# Mutations in a minibinder against a Thermococcus phosphotransferase

The starting design was an 87-residue minibinder that lay against Thermococcus phosphoenolpyruvate--glycerone phosphotransferase through its N-terminal loop and its first and third helices. No binder was made or tested; all structures and outcomes were computed.

Target sequence: MKLWEGTDMLSILILSHSPDVAKGVKDICLQMAPENVIIEAIGGTKEGKLGIDAERVVLTLKELIKKSDGVIILGDIGSTILAAKNAIQMCDNPKKVRLVDSPLVEGSIVAAVEAYLGSSLEEVAKKAEEVKFASKL

Starting binder sequence: HRPPPGTPAGRERVARLQRGMKQISANLRRFLDANAGLDTDDRRELRRLLREFEAAVAASNADPDDAEVNELLARLLRQWAYVLITQ

In silico complex, binder last:
């Protein structure tokens, strides 16, 4: 049953104000999800300083929508969230996108594991958001 | 959309998952070996999960279509992630 359900390939778009943070989170996720998921990380300005390249976020989101069955976006602070919201407004298929409200590192790890395992876009987003309420399970 | 397992796309998906499980096992082993000098409750739980995961990977290699083994692998990976993100 589960073998035939769910999605084939999801993407995770990791956004940080820091280029080093974005790359580091991607590297951690790849340890636990080295296949079956597309993970992209964007951080910093075009010049490599603290900030976010909003144009790159838009272009990357559009490509991920084409490449996959859905896209999970996580960000660390307000400017990355605004860049994500802007990118979602500018894409042609926003229902394939979920902007997840979760701590960046922990939420991305959970999202990557669930995506690797073939969970649906809705299930991945739900599980990643549940991280902010995590306690003893 | 997940392709049926008997098709070329389905076989490629299975191969990706199996390749990934082997790589994950190696990554988790490396992580624990790098931290072998620290003995915490979290590290002990992660070590237990790794031993079960390695056994399940070996069982999956012997019978890739065993649904019980595949479900066990998924459960163990989720448990590992949970321990990692909470402590």
């Amino acid at each position: 049953m589960k073998l035939w359900e769910g999605t084939d390939m999801l993407s995770i778009l990791i956004l940080s104000h820091s280029p080093d943070v974005a790359k580091g989170v991607k590297d951690i996720c790849l340890q636990m999800a080295p296949e079956n998921v597309i993970i992209e990380a964007i951080g910093g300005t075009k010049e490599g300083k603290l900030g976010i390249d909003a144009e790159r976020v838009v272009l990357t989101l559009k490509e991920l929508i084409k490449k996959s069955d859905g896209v999970i976006i996580l960000g660390d602070i307000g400017s990355t969230i605004l860049a994500a919201k802007n990118a979602i407004q500018m894409c042609d298929n926003p229902k394939k996108v979920r902007l997840v409200d979760s701590p960046l590192v922990e939420g991305s790890i959970v999202a990557a594991v669930e995506a690797y395992l073939g969970s649906s876009l809705e299930e991945v987003a739900k599980k990643a958001e549940e991280v902010k309420f995590a306690s003893k399970l | 959309h997940r392709p049926p397992p008997g098709t070329p796309a389905g076989r490629e998906r299975v191969a990706r998952l199996q390749r990934g499980m082997k790589q994950i096992s190696a990554n988790l082993r490396r992580f624990l070996d790098a931290n072998a000098g620290l003995d915490t409750d979290d590290r002990r739980e992660l070590r237990r999960l790794l031993r079960e995961f390695e056994a399940a990977v070996a069982a999956s290699n012997a019978d890739p279509d065993d649904a019980e083994v595949n479900e066990l692998l998924a459960r163990l990976l989720r448990q590992w992630a949970y321990v990692l993100i909470t402590q």

The binder's loop rested on target W4, while R13, R16 and R19 in helix 1 paired with the target's acidic D8 and E35. Binder I24 in that helix, with L77 and W80 in helix 3, covered a largely nonpolar surface formed by target M32, P34, V113, Y116 and L117.

Each mutant was built on and compared with the best design so far, and its mutations were kept only if predicted binding improved. Residues below are the binder's unless assigned to the target.

## P3I, L17I and R78K

The modeled complex suggested that P3I, L17I and R78K loosened binding. Loop position 3 moved from target D8 to T7, and position 17 shifted its packing from target Y116 to W4. K78, still positive, preserved the salt bridge to target E114, but R13 lost its bridge to target D8.

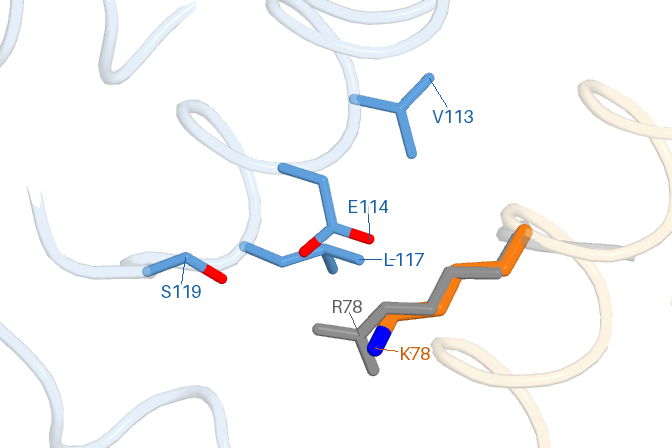
R78K near target E114 and L117, with the old side chain gray, the new one orange and target residues blue. Dashes in these pictures mark polar contacts in a single prediction; the text counts only contacts that most of the models share.

## R19Y, N27D and A81Y

With R19Y, N27D and A81Y, the binder was predicted to bind far less tightly, and it could not be placed reliably. Tyrosine removed the charge that R19 had offered target E35 and, at position 81, may have crowded target M32, I109 and V113, which alanine had only grazed.

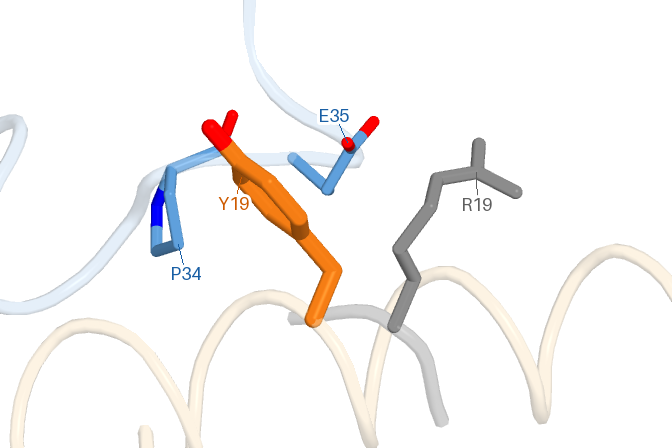
R19Y laid onto the earlier pose, beside target P34 and E35.

## R13Y, M21P and R78E

With R13Y, M21P and R78E, the computed association deteriorated sharply and the binder shifted. Y13 gave up the bonds to target D8, and E78 put a negative charge beside target E114, formerly a salt-bridge partner. Proline, which lacks a backbone amide hydrogen, may also have distorted helix 1.

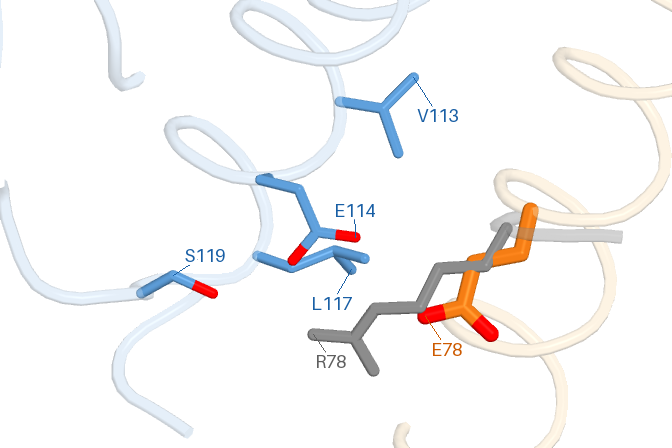
R78E beside target E114 and L117.

## Q23E and I24V

Q23E and I24V made the modeled binder much less sticky toward the target. In helix 1, position 23 left target P34, and position 24 lost its hold on target M32, P34 and Y116. Valine, one carbon smaller than isoleucine, perhaps could not reach this surface.

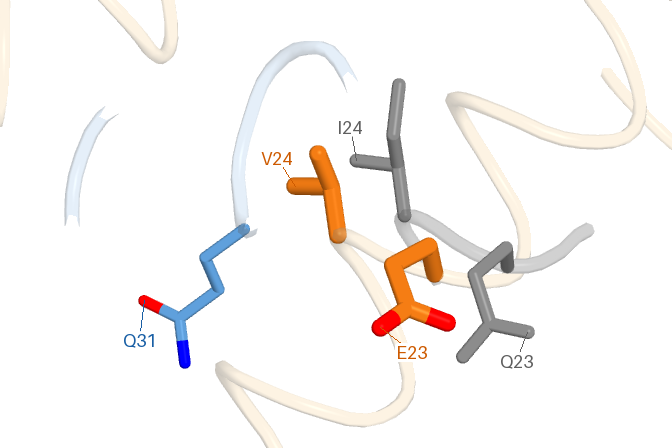
I24V and Q23E near target Q31, with the old binder laid onto the new pose.

## R2I and N27S

The model indicated that R2I and N27S greatly weakened binding. Position 2 exchanged target W4 and G118 for target E5 and G6. N27 had hydrogen-bonded to the backbone of target Q31, a distance probably too long for serine, which only brushed that residue.

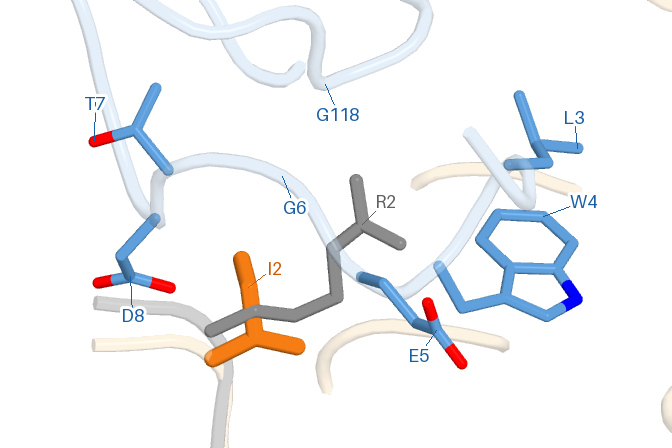
R2I among target W4, E5, G6 and G118.

## R2F and P5V

With R2F and P5V, the binder was predicted to bind about as tightly, and neither mutation was kept. Both loop positions lost touch with target W4, the hydrogen bond to target G118 disappeared, and R13 lost its salt bridge to target D8. These contacts therefore seemed dispensable here.

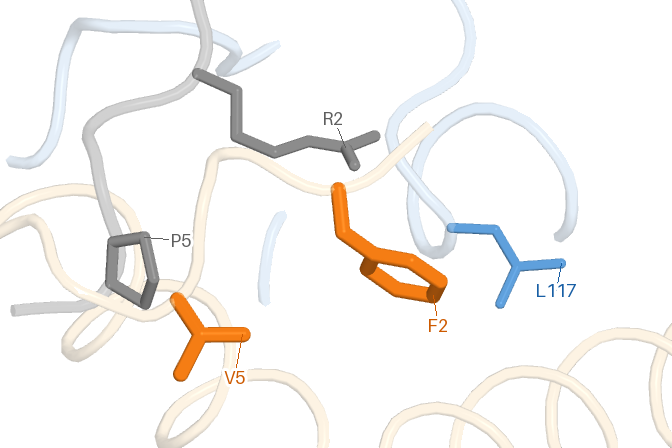
R2F and P5V with target L117, the old binder laid onto the new pose.

## A74M and L77Y

With A74M and L77Y in helix 3, the predicted association worsened greatly. M74 reached target M1 and L3, and Y77 added a hydrogen bond to the backbone of target M32. However, the binder shifted and lost bonds elsewhere, suggesting that the larger side chains displaced it.

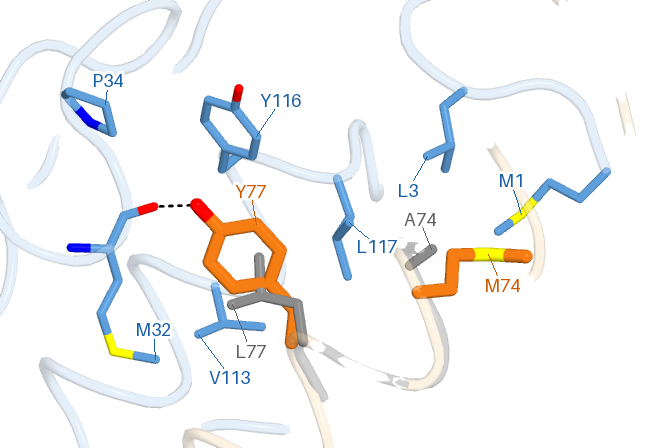
L77Y and A74M against target M1, L3, M32 and L117.

## R13T, Y82S and I85K

R13T, Y82S and I85K left the binder far less sticky in the model, and differently placed. The shorter T13 and S82 lost target D8 and L137, respectively. K85 formed a salt bridge with target E106 but gave up isoleucine's nonpolar contact with target I109 and V131.

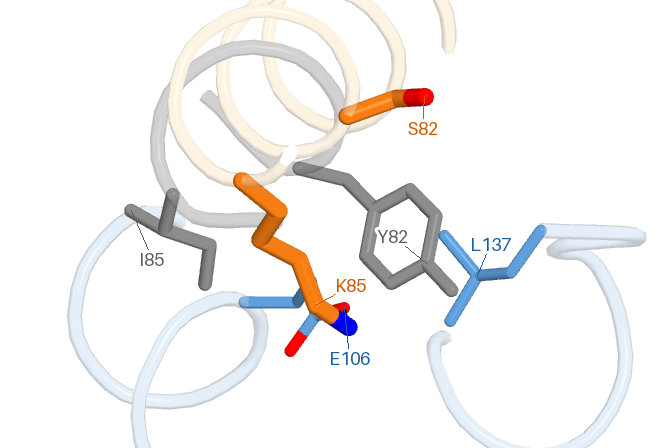
I85K and Y82S near target E106 and L137, with the old binder laid onto the new pose.

## W80F, Y82M and I85F

The modeled complex suggested that W80F, Y82M and I85F loosened binding considerably. The smaller F80 scarcely reached target M32, M82 left target L137, and F85 lay against target I28 and I109. Hydrophobicity alone was apparently insufficient at this end of helix 3.

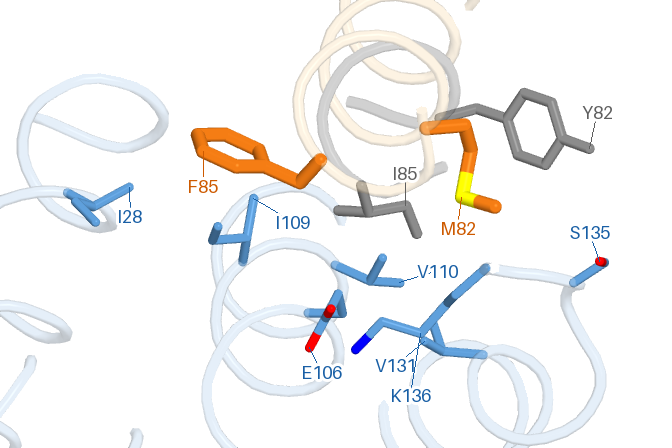
I85F and Y82M near target I28, I109 and V110.

## N27Y, A74F and Y82V

With N27Y, A74F and Y82V, the binder was expected to bind much less tightly. No dependable placement emerged, so the new contacts were unknown. Aromatic rings may have been too bulky where N27 had met target Q31 and A74 had met target L117.

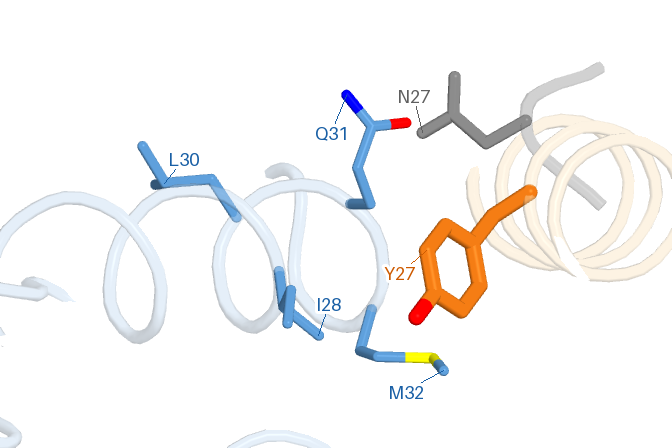
N27Y near target Q31 and M32.

## R2A, N27K and R78D

With R2A, N27K and R78D, the computed association deteriorated severely, leaving the binder's position uncertain. Lysine replaced the amide that had bonded to target Q31, and aspartate would be expected to repel target E114, which R78 had attracted.

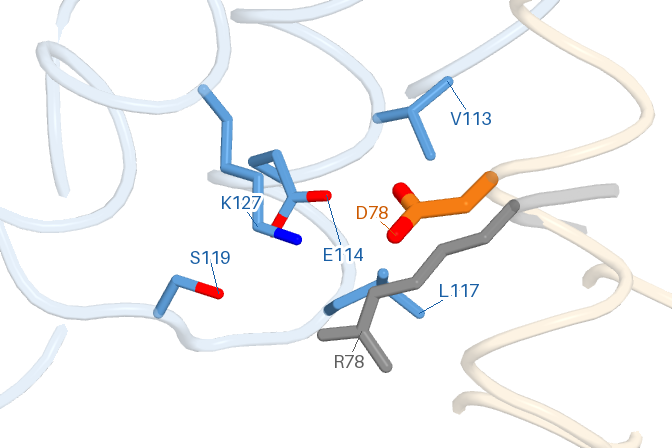
R78D near target E114, L117 and K127.

## P4G and A74L

P4G and A74L were predicted to make the binder much less sticky, and no trustworthy arrangement resulted. Glycine may have made the loop too flexible where proline had rested on target W4, while leucine added bulk facing target L117.

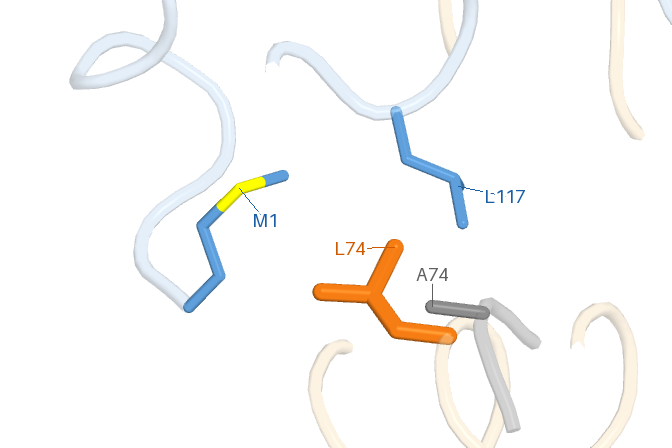
A74L beside target M1 and L117.

## R13H and R16Y

The model suggested that R13H and R16Y weakened binding. Both helix 1 positions lost their salt bridges to target D8, and Y16 leaned on target E35 instead of hydrogen-bonding to target N36. Largely neutral rings probably suited these acidic loops less well than arginines.

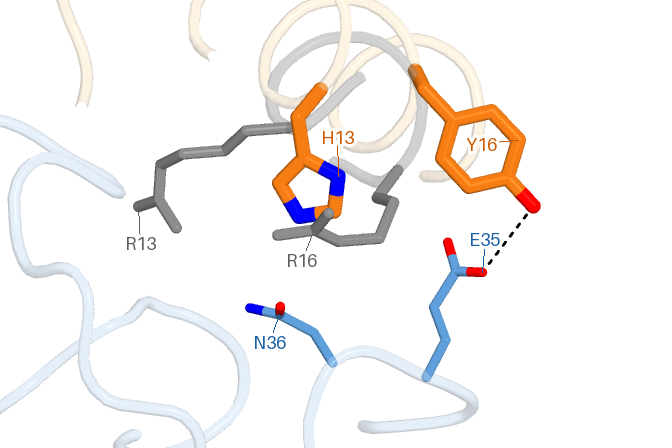
R16Y and R13H with target E35 and N36, the old binder laid onto the new pose.

## V14T, M21H and L28V

With V14T, M21H and L28V in helix 1, the binder was predicted to bind more tightly, and it became the best design so far. Positions 14 and 28 had no lasting target contact before or after, and H21 only skimmed target Y116, against which methionine had packed. L17 also lost target Y116, but R16 and Q23 gained hydrogen bonds to target E35. That exchange may have helped, although no single mutation could be credited.

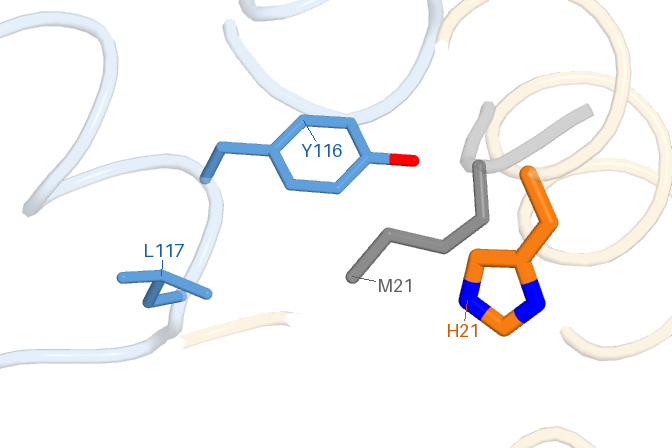
M21H beside target Y116 and L117.

## A74L and W80L

With A74L and W80L added to that design, the modeled association deteriorated. Position 74 still met target L117, but L80 lost most of tryptophan's contact with target Q31 and M32, plausibly for lack of a broad ring. R16 also lost its new contacts with target E35.

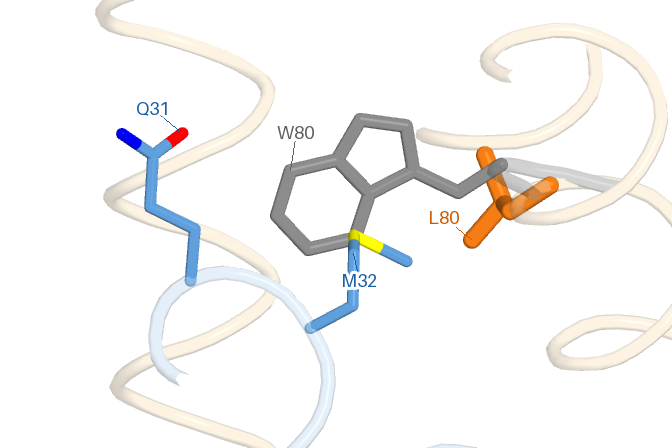
W80L beside target Q31 and M32.

## H1Y and N27T

H1Y and N27T lowered the binder's predicted stickiness. Position 1 lost its faint contact with target D8. T27 still touched target Q31 but made no hydrogen bond to its backbone, again suggesting a need for asparagine's amide.

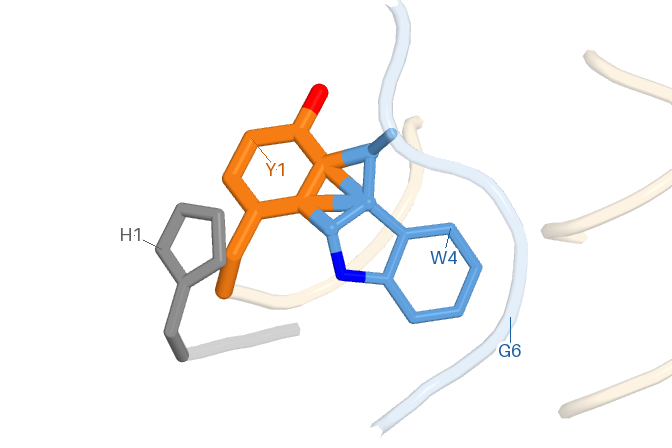
H1Y near target W4 and G6.

## R30D and Q79F

The modeled complex suggested that R30D and Q79F tightened binding, and both were kept. Neither position 30 in helix 1 nor position 79 in helix 3 engaged the target steadily, before or after. P3 gained packing against target W4, but the contacts did not clearly explain the improvement.

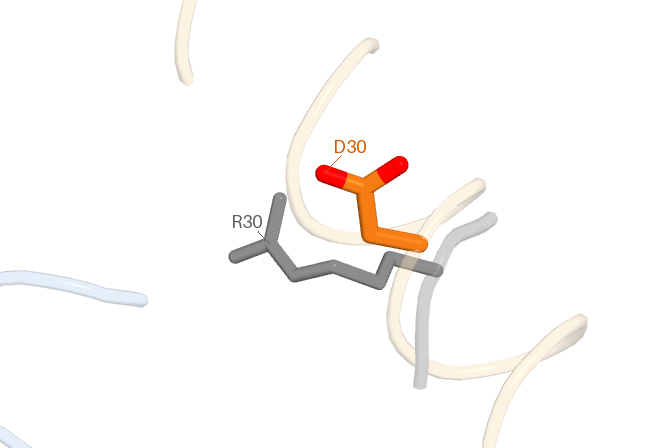
R30D, with no target residue close enough to be drawn.

## The final design and the target's preferences

The best design overall carried V14T, M21H, L28V, R30D and Q79F. It was predicted to bind far better than the starting design, with a confidently modeled interface.

Final binder sequence: HRPPPGTPAGRERTARLQRGHKQISANVRDFLDANAGLDTDDRRELRRLLREFEAAVAASNADPDDAEVNELLARLLRFWAYVLITQ

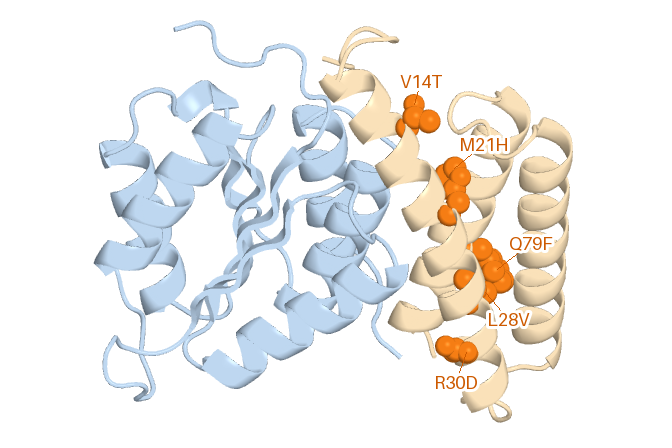
The final complex, with the target pale blue, the binder pale orange and the mutated side chains as orange spheres.

Because every mutant combined mutations, preferences at single positions remain inferences. The predictions favored positive side chains facing the target's acids: R13 and R16 at target D8, R19 at target E35 and R78 at target E114. They also favored amides, with Q23 bonding to target E35 and N27 to the backbone of target Q31.

The nonpolar surface called for closely fitted shapes: I24 and L77 around target Y116, a small A74 at target L117, a broad W80 over target M32, and I85 near the end of helix 3. The predictions argued against acidic residues at position 78, proline within helix 1, extra bulk at 74 or 77, smaller side chains at 24 or 80, and replacing N27. Both predicted gains left these interface residues intact and changed positions whose new side chains had little or no contact with the target.